Fitting a helical minibinder to a Bacteroidia protein

This site posed a problem of mixed chemistry: isoleucine, methionine and phenylalanine lay on helices among acidic and basic residues. A binder had to cover the greasy surface while leaving the charges either paired or in water. The target was a Bacteroidia protein annotated as a nuclear pore complex subunit, possibly just one domain of it.

Target sequence: MKDLYIDNTPSTPEINFKSSGHLSIKGKSLPEDPKKFYGPIFKWADNICAKEVELDIKLEYVNTSSSKRIIEFIKSLDNNRKIKKINLNWFYEADDPDMLEFGEMIQHSLRRTKSSYIEYEDSTE

Starting 77-residue minibinder: MNKLMEKKFEKYFEEFLAVANEAGYTDKKEVRKLFRSFVEKYLKKNGIPIDEPLSEKKIPRIFKLAIIQFIIDALNQ

All structures and changes in binding described here were predicted by computation, and none was measured. Each candidate was built on the baseline, the best design so far, and compared with it.

1. V19I enlarged the binder's Val19, a first-helix residue that only grazed target Thr64. Predicted binding stayed about level, and valine was kept. Isoleucine rested against Thr64, as did binder Ile67, but the added contact brought no evident benefit.

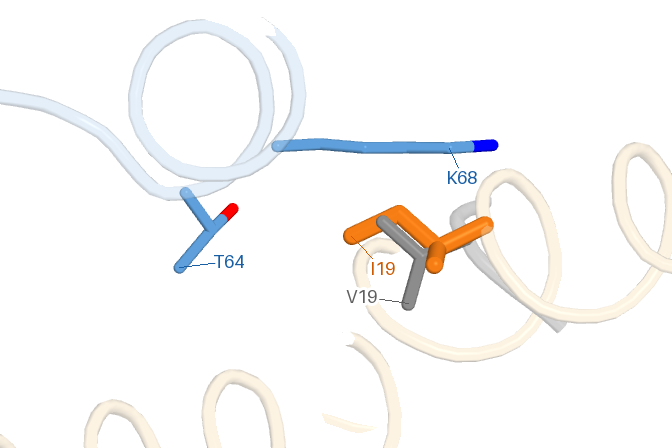
V19I near target Thr64 and Lys68, with the old side chain gray, the new one orange and target residues blue. In every panel, a dashed line is a polar contact in that particular model; only those that persist from model to model count as bonds in the text.

2. I71M replaced the binder's Ile71, which lay in the third helix against target Lys68 and Ile71. Computationally, this candidate bound less well than the baseline and was dropped. Methionine kept both partners and reached target Thr64 and Ser67, while binder Lys64 gained a hydrogen bond to the backbone of target Val62. A compact, branched side chain may have fitted better than a flexible one with more reach.

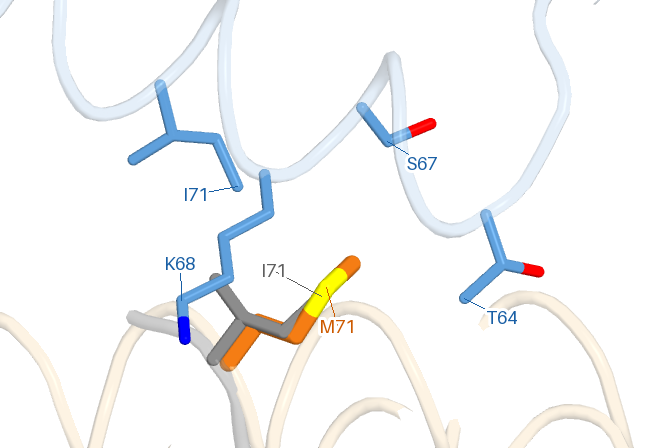
I71M among target Thr64, Ser67, Lys68 and Ile71.

3. E15Y exchanged the binder's first-helix Glu15, hydrogen-bonded to target Thr64, for tyrosine. With it in place, predicted binding was weaker, so glutamate stayed. The ring hardly met Thr64, although binder Ile67 now leaned on that residue. Losing a well-placed polar contact probably hurt.

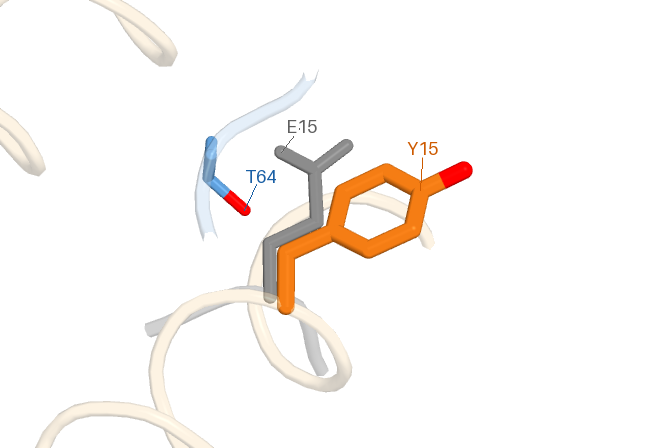
E15Y beside target Thr64.

4. I67L moved the branch point of the binder's Ile67, a third-helix residue in marginal contact with target Thr64. Once it was introduced, the design became a weaker binder in the model and was set aside. Both Leu67 and binder Glu15 settled against Thr64, so the contacts did not explain the loss.

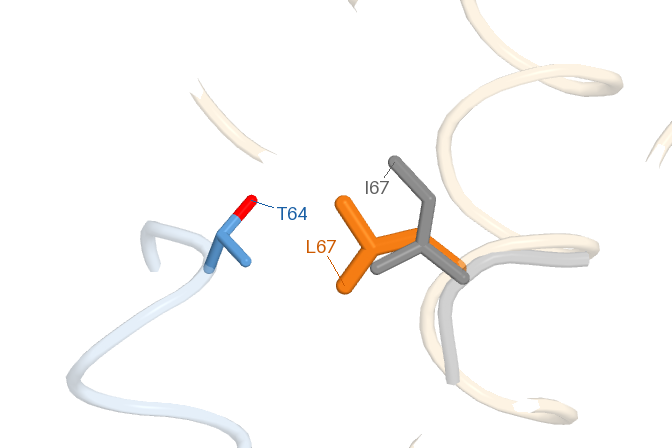
I67L beside target Thr64.

5. N46K put a positive charge in the binder's second helix, where Asn46 scarcely reached target Glu101. The candidate was predicted to outperform the baseline and took its place. Lys46 formed a salt bridge with Glu101, and binder Lys64 gained a hydrogen bond to the backbone of target Val62. Lysine likely supplied the length and charge to engage an acid that asparagine could only approach.

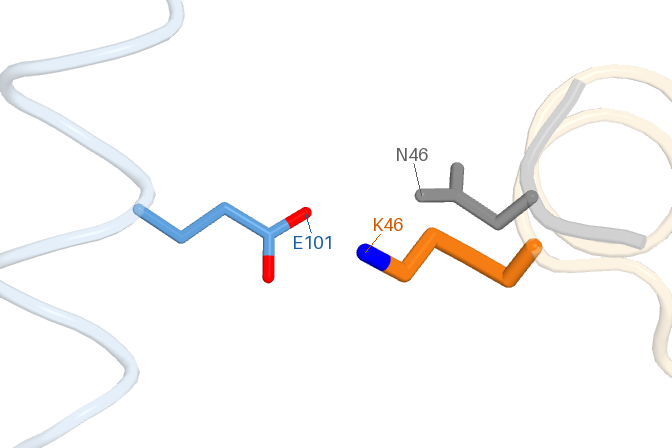
N46K beside target Glu101.

6. Y42R altered the binder's second-helix Tyr42, which both hydrogen-bonded to and lay against target Glu101. Modeling suggested that affinity was retained, and the baseline stood. Arginine made a salt bridge to Glu101, while binder Lys64 lost its bond to the target backbone. With binder Lys46 already pairing this acid, another cation may merely have offset what was given up.

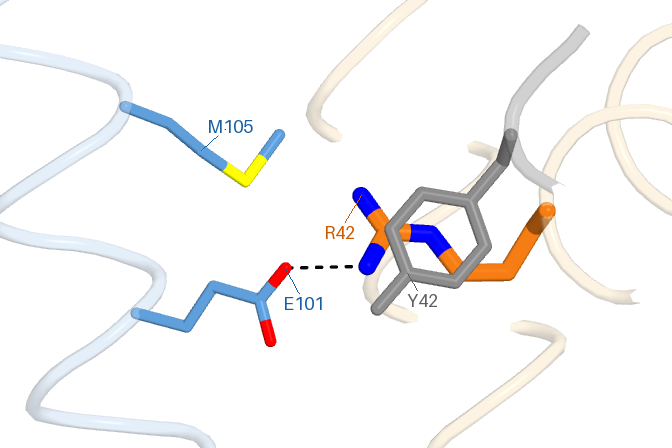
Y42R near target Glu101 and Met105.

7. I71W placed tryptophan where the binder's Ile71 met target Lys68 and Ile71. Predicted binding fell sharply, and the substitution was discarded. Tryptophan held on to Lys68 but lost the target's Ile71, while binder Ile68 picked up target Ser67. Together with the methionine result, this suggested that the position depended on isoleucine's shape as well as its hydrophobicity.

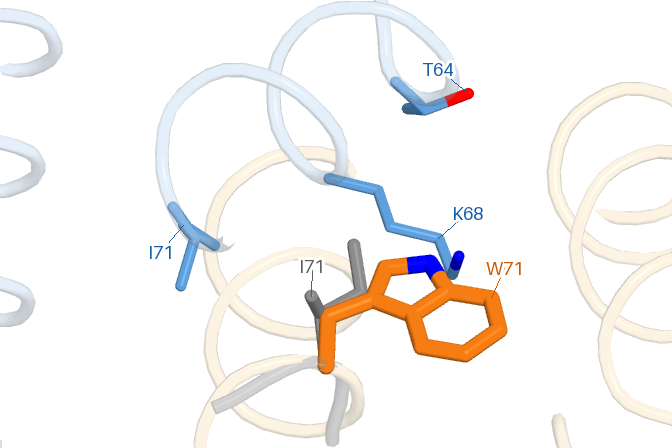
I71W among target Thr64, Lys68 and Ile71.

8. I72E introduced an acid at the binder's third-helix Ile72, which sat against target Ile71 and Met105. In the computation, its binding compared unfavorably with the baseline's, and isoleucine remained. Glutamate preserved both contacts and added a hydrogen bond to target Ser109. That bond probably could not repay the cost of drawing a charge out of water into greasy surroundings.

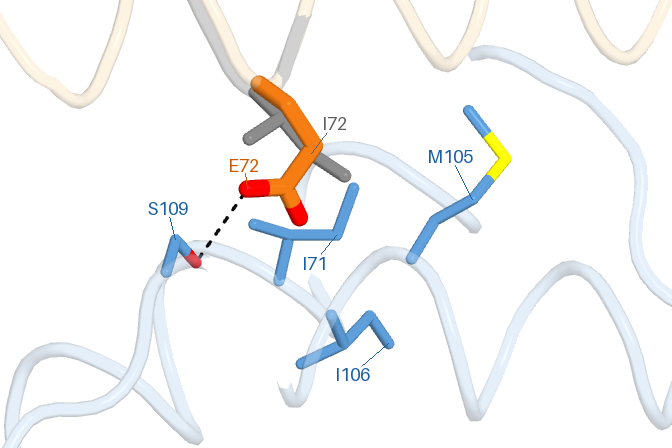
I72E among target Ile71, Met105, Ile106 and Ser109.

9. K45P put proline in the binder's second helix, where Lys45 brushed target Met105. With this substitution, predicted binding was far weaker, and it was not kept. The candidate could not be placed reliably on the target, leaving its contacts unknown. Proline lacks the backbone amide hydrogen that helices use, so it may have distorted the segment bearing binder Tyr42 and Lys46.

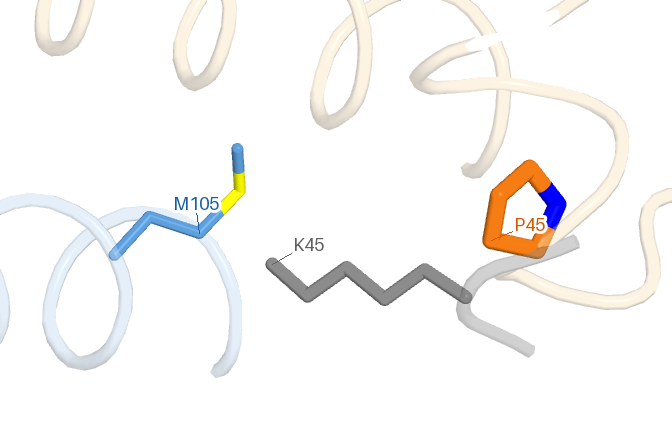
K45P laid onto the earlier design's pose, near target Met105.

10. K58T removed a charge at the binder's Lys58, a third-helix residue with no consistent target partner. The change made the design neither a tighter nor a weaker predicted binder, and lysine was retained. Threonine found no lasting contact either, as expected for a position outside the interface.

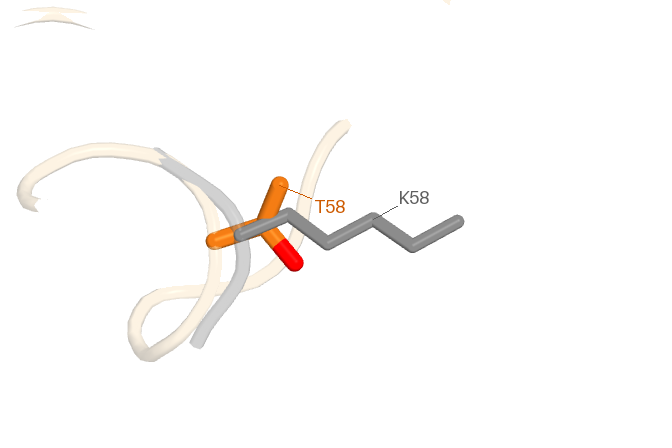
K58T, with no target residue close enough to be drawn.

11. K64F brought an aromatic ring to the binder's third helix, where Lys64 hydrogen-bonded to the backbone of target Val62. Assessed computationally, the candidate outperformed the baseline, and K64F was carried forward with N46K. Phe64 nestled against target Thr64 and Phe102, and binder Ile68 gained contact with target Ile71. Extending the nonpolar interface was apparently worth more than the hydrogen bond it replaced.

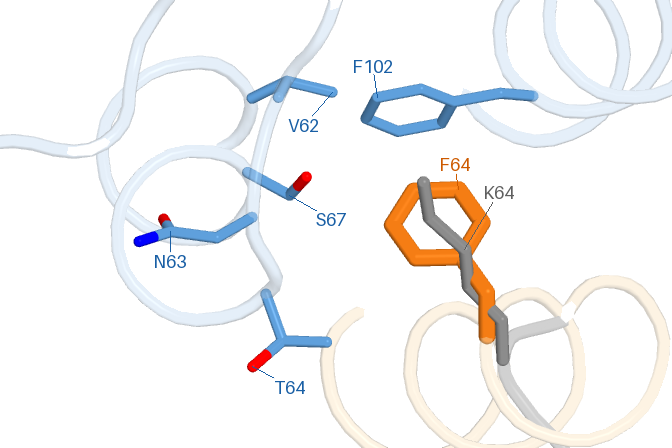
K64F among target Val62, Asn63, Thr64, Ser67 and Phe102.

12. E15Q neutralized the binder's Glu15, which in this baseline rested on target Thr64. The model indicated about the same affinity, so the baseline was unchanged. Glutamine formed a hydrogen bond to Thr64. Set beside the tyrosine result, this implied that a polar side chain of glutamate's size mattered more than the charge.

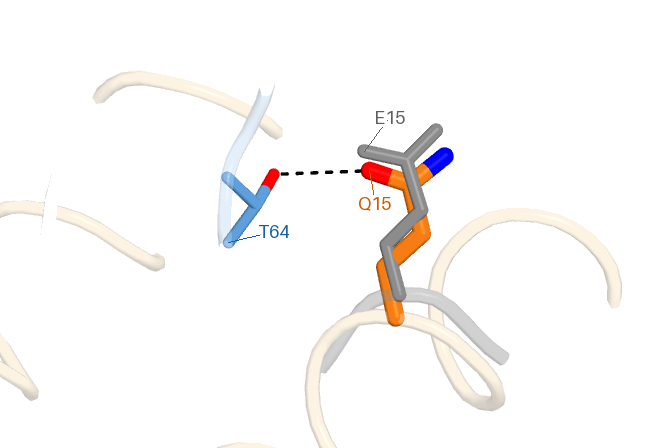
E15Q beside target Thr64.

13. L65F enlarged the binder's third-helix Leu65, which touched target Asp98, Glu101 and Phe102. Predicted binding stayed put, and leucine was kept. The ring held those partners and added target Met105, but binder Phe64 lost its contact with target Phe102. The gain at one position may have been canceled next door.

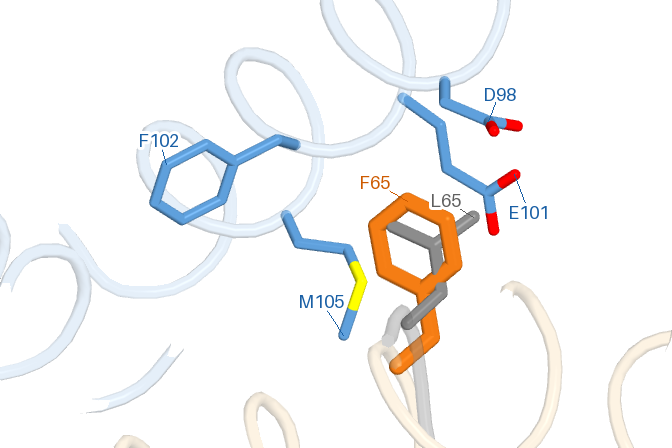
L65F among target Asp98, Glu101, Phe102 and Met105.

14. I72A trimmed the binder's Ile72, still seated on target Ile71 and Met105, to a methyl side chain. The candidate was computed to bind less favorably than the baseline and went no further. Alanine made no stable contact, and binder Ile68 lost target Ile71, though binder Asn76 met target Ser109. Alanine and glutamate together pointed to a need for both bulk and nonpolar character here.

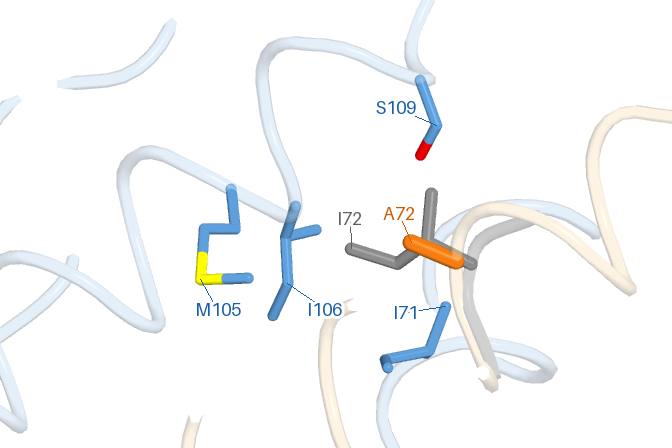
I72A near target Ile71, Met105, Ile106 and Ser109.

15. F64R swapped the binder's Phe64, lying against target Thr64 and Phe102, for arginine. With arginine in place, modeled binding was weaker, so the ring stayed. Arg64 had no steady partner, and binder Ile67 and Ile68 lost target Thr64 and Ile71, respectively. As the comparison with lysine had suggested, this patch seemed to prefer a ring to a flexible cation, perhaps partly because it steadied the neighboring contacts.

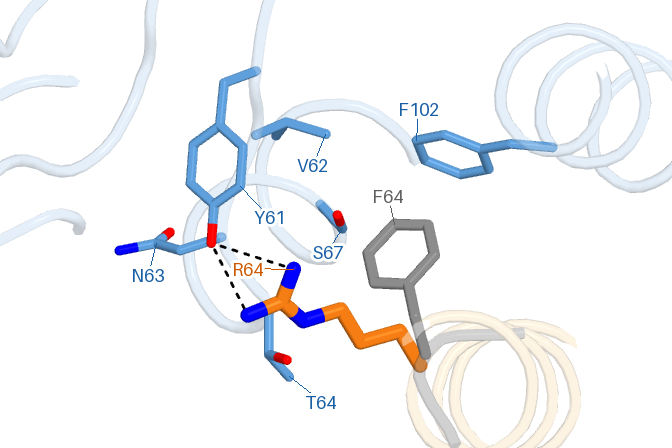
F64R near target Tyr61, Val62, Asn63, Thr64, Ser67 and Phe102.

16. L65V shortened the binder's Leu65, which spanned target Asp98, Glu101 and Phe102. Once valine was introduced, the design became a weaker predicted binder and was passed over. Val65 touched target Glu101 and Met105 but no longer Asp98 or Phe102. Binder Phe64 also lost target Thr64, while binder Val19 gained it. Since phenylalanine had been tolerated, valine probably lacked the necessary reach, and its lower helix propensity may have contributed.

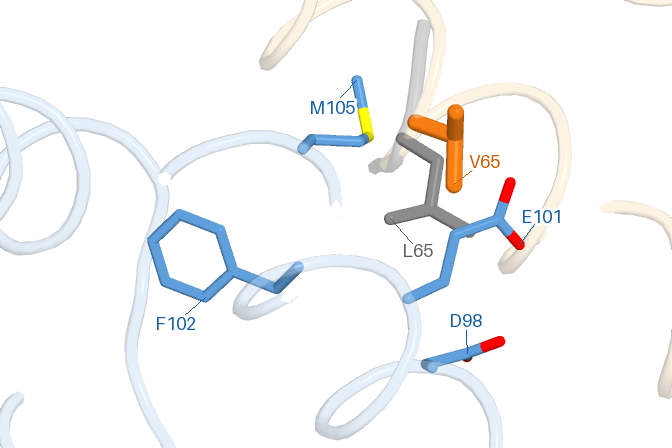
L65V among target Asp98, Glu101, Phe102 and Met105.

The best design overall was N46K/K64F, which had a confidently modeled interface and was predicted to bind far better than the start.

Final sequence: MNKLMEKKFEKYFEEFLAVANEAGYTDKKEVRKLFRSFVEKYLKKKGIPIDEPLSEKKIPRIFFLAIIQFIIDALNQ

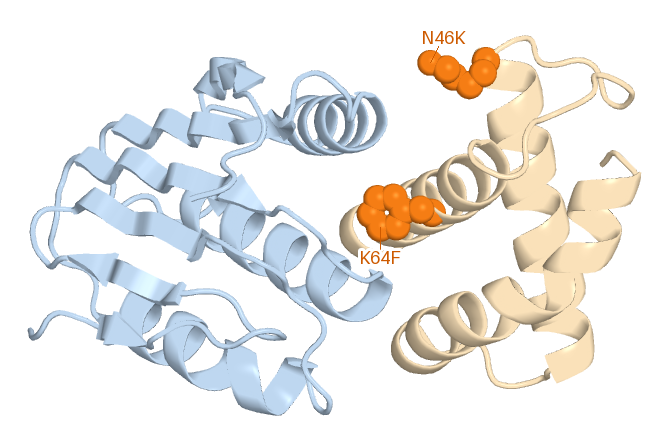
The final complex, with the target pale blue, the binder pale orange and the N46K/K64F side chains as orange spheres.

The predictions favored a nonpolar face on the binder's third helix, where Phe64, Leu65, Ile68, Ile71, Ile72 and Leu75 together covered target Ile71, Phe102 and Met105. Within that face, they preferred an aromatic ring at 64, leucine or phenylalanine at 65, and isoleucine at 71 and 72. Near target Thr64, they favored isoleucine at binder position 67 and glutamate or glutamine at 15.

Around this core, the preferred design paired charges, with binder Lys46 meeting target Glu101 alongside binder Tyr42, for which arginine served about as well. Binder Glu22 bridged to target Lys68 and Arg69, and binder Arg61 to target Asp98, though these binder residues, like Ile68 and Leu75, were never varied.

The predictions argued against shrinking binder positions 65 or 72, charging 64 or 72, and placing methionine or tryptophan at 71, leucine at 67, tyrosine at 15 or proline at 45. Extra contacts alone were a poor guide, and the modeled gains came where a side chain's chemistry matched the surface facing it.